The target is ribosomal RNA small subunit methyltransferase G from Clostridia.

Target sequence: MNFKEKIKNITENYGFNLNNSQIELFERYYEDLIETNKIHNLTTITEENDVIFKHFLDSILPVKLFKDNLKIIDIGCGAGFPSIPLKIINNTLNITAIDSVNKKIDFVSTEIKKLGISSGFDAIHTRIEDLAKNSTYREQFDYVISRALAKIRTNIEYSAPFLKQNGLIICYKGNNYLEELSESENALKGLNCKVIDIKEYYISEIDAKRYIIIIKKIGKTPNKYPRSGNKPRLSPL

Starting nanobody, numbered sequentially along the chain: EVQLVESGGGVVQPGGSLRLSCVASRITVSKNAMAWYRQTPGNQRDWLATILPRGGTLYADSVKGRFTVSRDNAKNTVYLQMNSLRPEDTALYYCRDLNNEYWGQGTLVTVSS

All structures and binding effects here are model predictions, and experiments might show something different.

Round 1 makes the edits G56R and Y59W in the binder's CDR2. Gly56 only grazes the target's Glu185, and Tyr59 its Val195 and Ile196. Do these edits impair predicted binding?

Result: No, they improve it, and this design becomes the baseline. Arg56 hydrogen-bonds to the backbone of target Leu181 and lies against Glu185, while Trp59 rests on target Lys194. The larger side chains probably turn glancing contacts into substantial ones, though their contributions cannot be separated.

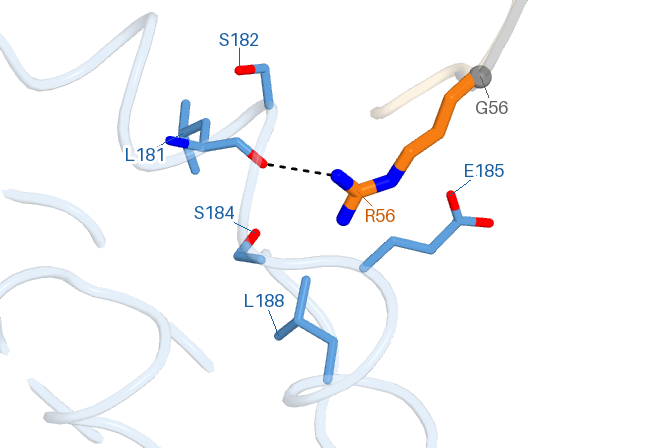
G56R beside target Leu181 and Glu185, with the old side chain in gray, the new one in orange and target residues in blue. Here and below, any dashes link polar atoms that lie close in one sampled model; the text goes by what most predictions agree on, which may be fewer bonds.

Round 2 tries R56K and, in CDR3, R96L. Binder Arg56 holds target Leu181 and Glu185, while Arg96 forms a salt bridge with target Glu200 near the like-charged Lys209. Is predicted binding gained or reduced?

Result: Greatly reduced, and the binder cannot be placed reliably. Leucine cannot form the salt bridge, and lysine offers fewer hydrogen-bonding options than arginine. Either change could be responsible.

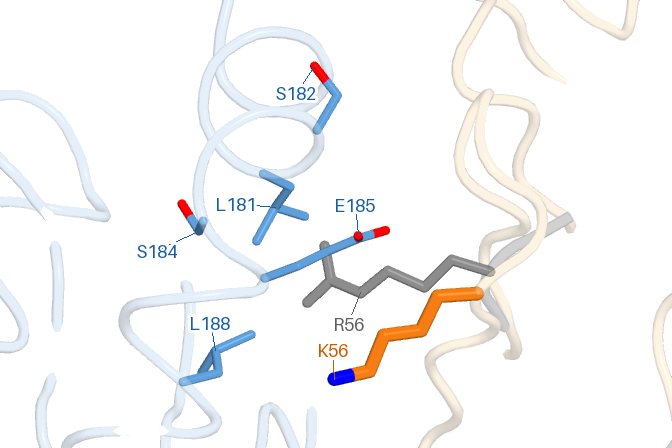
R56K beside target Leu181 and Glu185.

Round 3 pairs L58I in CDR2 with N99R in CDR3. Binder Leu58 sits against target Leu181, and Asn99 brushes Leu178. Does predicted binding go down?

Result: Yes, sharply. Arg99 gains a salt bridge with target Glu179, but Ile58 only skims Leu181, Val195 and Ile198. Binder Trp59 also loses target Lys194, which now has the binder's like-charged Lys64 nearby. Looser packing may outweigh the new charge pair.

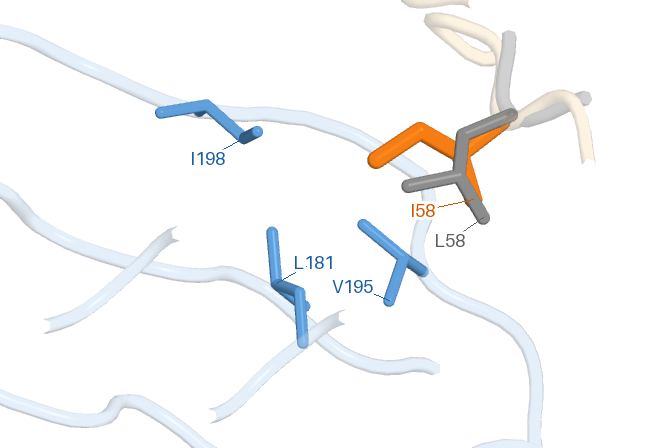
L58I with target Leu181, Val195 and Ile198.

Round 4 brings L52I and W59M, both in CDR2. Binder Leu52 lies against target Ser182, and Trp59 against Lys194. Do the edits undermine the baseline's predicted binding?

Result: Yes, severely, leaving no dependable binding arrangement. Both replacements are hydrophobic, so shape may be the issue: isoleucine branches closer to the backbone, and methionine lacks tryptophan's broad ring.

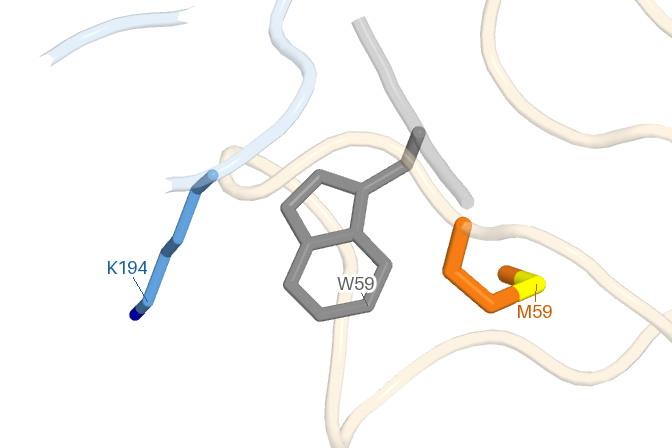
W59M next to target Lys194.

Round 5 combines L52D with L98F in CDR3. Binder Leu52 contacts target Ser182, and Leu98 contacts Leu178. Do these edits impair modelled binding?

Result: Yes, it is impaired, and the binder docks differently. Asp52 now meets target Leu178. Phe98 lies along target Tyr177, Ile198, Lys199 and Glu200, making a backbone-to-backbone hydrogen bond with Glu200. These contacts belong to another pose, so they need not add to the original interface, and a charge beside Leu178 may be costly.

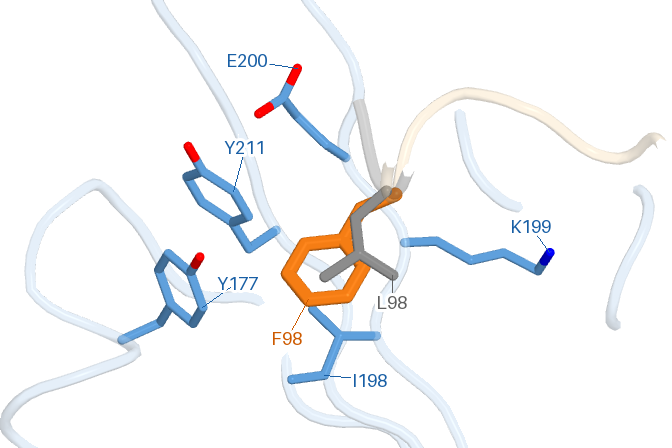
L98F with target Tyr177, Ile198, Lys199 and Glu200, the old binder overlaid on the new pose.

Round 6 introduces A33F in CDR1 and N99T. Binder Ala33 sits against target Leu178, which Asn99 touches only lightly. Is computed binding gained or reduced?

Result: Gained, and both edits join Arg56 and Trp59 in the baseline. Phe33 covers target Leu178 and reaches Ser182, while Thr99 makes no lasting contact. The ring plausibly fills space along the target's helix, although an indirect effect of threonine remains possible.

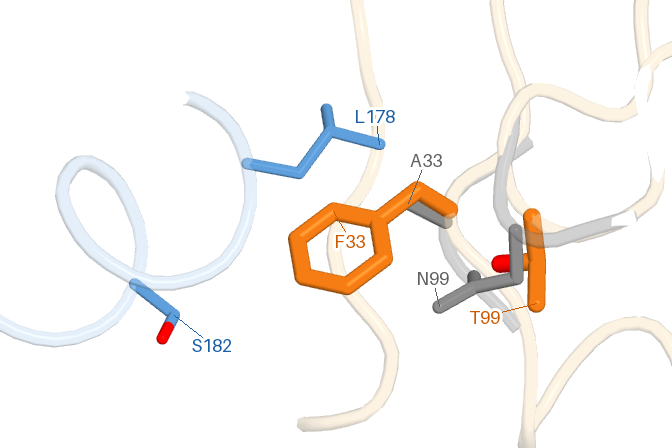
A33F and N99T with target Leu178 and Ser182.

Round 7 tests R56L and L98D. Binder Arg56 bonds to the backbone of target Leu181 and leans on Glu185, while Leu98 meets Leu178. Does predicted binding fall?

Result: Yes, a long way. Leu56 still touches target Glu185, but its side chain cannot make the hydrogen bond. Asp98 stays against target Leu178, putting a charge on a nonpolar surface. Both changes probably hurt, and easing a like-charge approach between binder Glu101 and target Glu200 does not rescue the design.

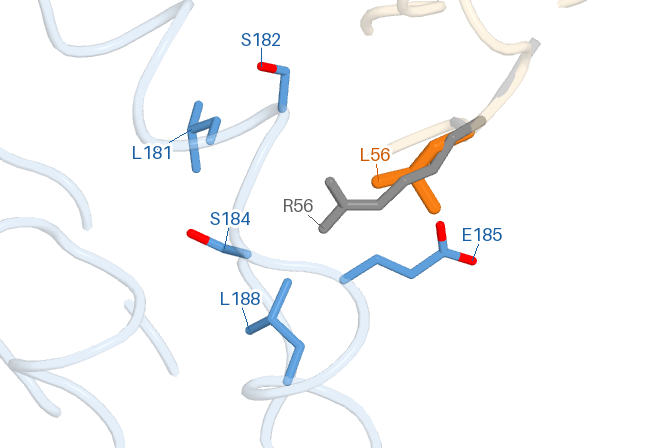
R56L beside target Leu181 and Glu185.

Round 8 makes L58H and L98I. In this baseline, binder Leu58 rests on target Leu181 and Val195, and Leu98 on Leu178. Do the edits undermine its predicted hold on the target?

Result: Yes, badly. Both new residues keep the same partners, and binder Glu101 no longer crowds target Glu200, but Arg56 loses its hydrogen bond to target Leu181. Histidine may disturb that nearby bond, though the contacts alone do not clearly explain so large a drop.

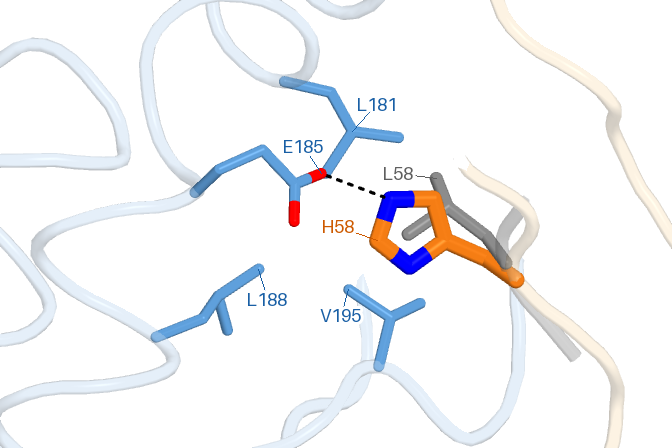
L58H with target Leu181 and Val195.

Round 9 tries F33N and R96N. Binder Phe33 covers target Leu178 and Ser182, and Arg96 pairs with Glu200 close to Lys209. Is predicted binding impaired?

Result: Yes, heavily, and no trustworthy pose emerges. Small, neutral asparagine supplies neither a hydrophobic face nor a positive charge, so the binder probably loses two supports at once.

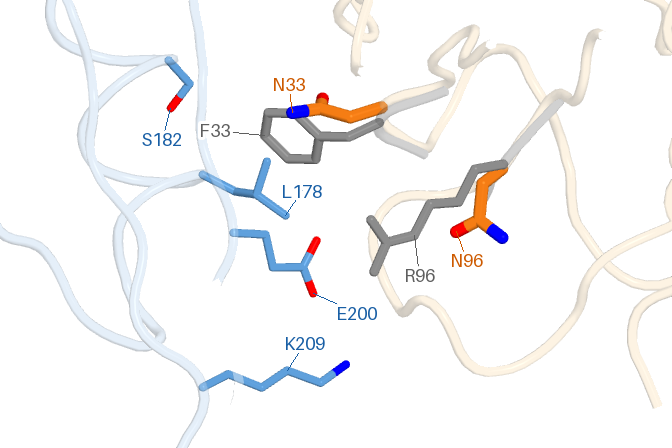
F33N and R96N overlaid on the earlier design's pose, with target Leu178, Ser182, Glu200 and Lys209.

Round 10 combines L52V and L58G. Binder Leu52 touches target Ser182, and Leu58 touches Leu181 and Val195. Is modelled binding gained or reduced?

Result: Much reduced, with the binder's placement left uncertain. Both edits remove nonpolar bulk from CDR2, likely leaving gaps against the target, and glycine may also loosen the binder's backbone.

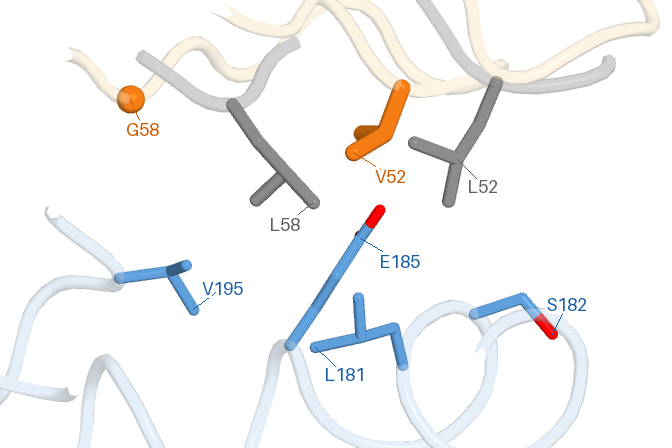
L52V and L58G with target Leu181, Ser182 and Val195.

Round 11 applies L52A and L58Y to the same binder leucines, the first against target Ser182 and the second against Leu181 and Val195. Does computed binding go down?

Result: Yes, steeply. Ala52 makes no stable contact. Tyr58 keeps both partners and hydrogen-bonds to the backbone of target Leu181, but Arg56 loses its own bond there, and binder Lys64 approaches target Lys194. Tyrosine seems merely to trade one hydrogen bond for another while alanine gives up packing.

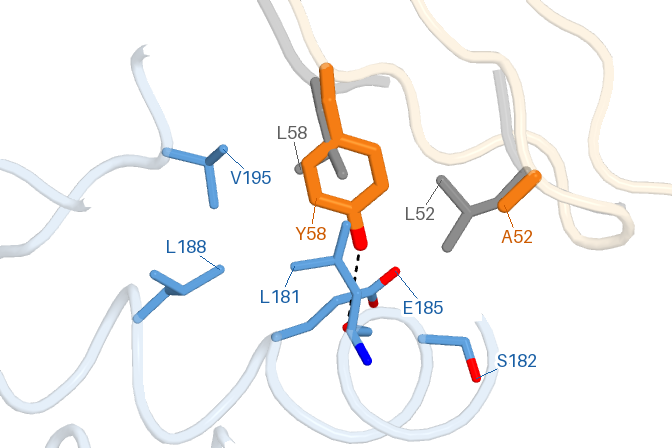
L58Y and L52A with target Leu181, Ser182 and Val195.

Round 12 pairs R54S in CDR2 with L98M. Binder Arg54 has no consistent target partner, and Leu98 rests on target Leu178. Do the edits undermine what the baseline is predicted to do well?

Result: No, they build on it, and both are carried into the new baseline. Met98 reaches target Tyr177 as well as Leu178, while Ser54 makes no lasting contact. The binder's framework Tyr37 gains a hydrogen bond to target Glu200, and binder Glu101 no longer sits close to that like charge. Flexible, unbranched methionine may fit this nonpolar patch better, though serine could contribute too.

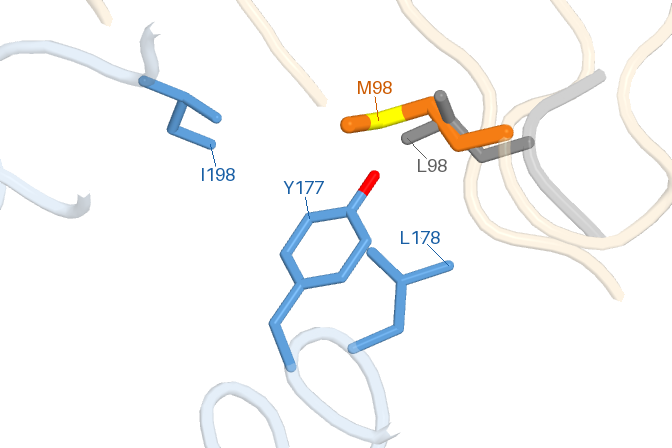
L98M with target Tyr177, Leu178 and Ile198.

Round 13 tests R56N and, in CDR3, E101V. Binder Arg56 engages target Leu181 and Glu185, and Glu101 forms a salt bridge with target Lys209. Do these edits impair predicted binding?

Result: Yes, it weakens. Asn56 hydrogen-bonds to target Glu185 instead of the Leu181 backbone, and Val101 hardly reaches Lys209. The new bond apparently cannot make up for the lost bond and salt bridge together.

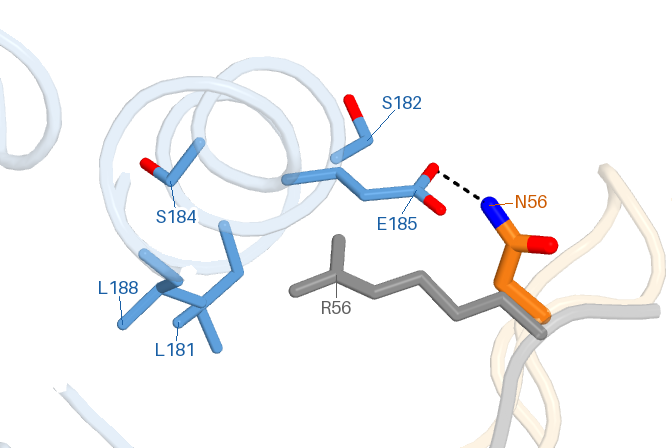
R56N beside target Leu181 and Glu185.

Round 14 makes L52F and R96P. Binder Leu52 lies on target Ser182, and Arg96 pairs with Glu200. Is predicted binding gained or reduced?

Result: Reduced. Phe52 contacts target Leu181 and Ser182, while Pro96 has no steady partner. Elsewhere, binder Phe33 gains target Glu179, Leu58 gains Val195, and Gln44 bonds to the Glu200 backbone. However, binder Asp61 loses its salt bridge with target Lys216, and Met98 loses Tyr177. The two missing salt bridges may outweigh the added contacts.

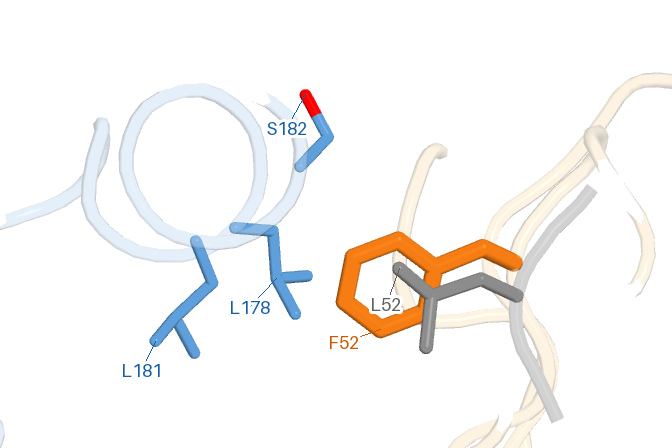
L52F with target Leu178, Leu181 and Ser182.

Round 15 tries L52T and R56K. Binder Leu52 meets target Ser182, while Arg56 bonds to the Leu181 backbone and lies along Glu185. Does modelled binding go down?

Result: Yes, considerably. Thr52 makes no sustained contact. Lys56 lies against target Glu185 and forms a salt bridge with it, but lacks the backbone hydrogen bond. Positive charge alone seems insufficient here, although the lost packing at position 52 could also explain the drop.

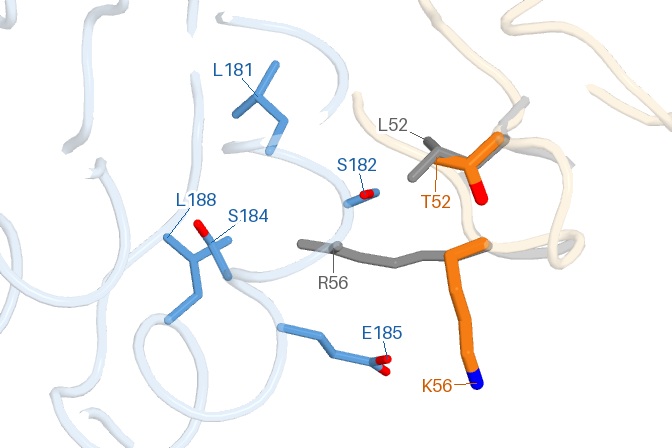
R56K and L52T with target Leu181, Ser182 and Glu185.

The best design overall comes from round 12 and carries A33F, R54S, G56R, Y59W, L98M and N99T. Its interface is modelled with confidence, and it is predicted to bind far better than the starting nanobody.

Final sequence: EVQLVESGGGVVQPGGSLRLSCVASRITVSKNFMAWYRQTPGNQRDWLATILPSGRTLWADSVKGRFTVSRDNAKNTVYLQMNSLRPEDTALYYCRDMTNEYWGQGTLVTVSS

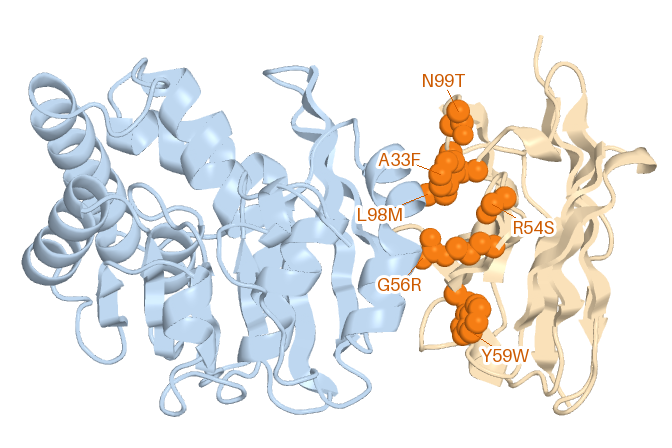
The final complex, with the target in pale blue, the binder in pale orange and side chains that differ from the start as orange spheres.

For this target, the predictions favor a binder that spans a helix and the neighboring strands. Along the helix, they favor nonpolar side chains of particular shapes: binder Phe33 on target Leu178, Met98 on Tyr177 and Leu178, and Leu52 on Ser182. They also favor keeping leucine at binder position 58, and arginine at 56 to reach the target's Leu181 backbone.

Along the strands, they favor large aromatics and complementary charges. Binder Trp59 packs on target Lys194 and makes a backbone hydrogen bond to it, while Trp47, never edited, covers Ile196, Asp197 and Ile198. Binder Asp61, also unedited, pairs with target Lys194 and Lys216 and bonds backbone to backbone with Ile196. Binder Arg96 and Tyr37 hold target Glu200, and binder Glu101 pairs with Lys209.

The predictions argue against shrinking or reshaping binder Leu52 and Leu58, placing a charge against target Leu178, or giving up Arg56 or Arg96, even when a replacement brings a new contact. Because edits always came in pairs, these preferences are inferences, strongest where several different substitutions point the same way.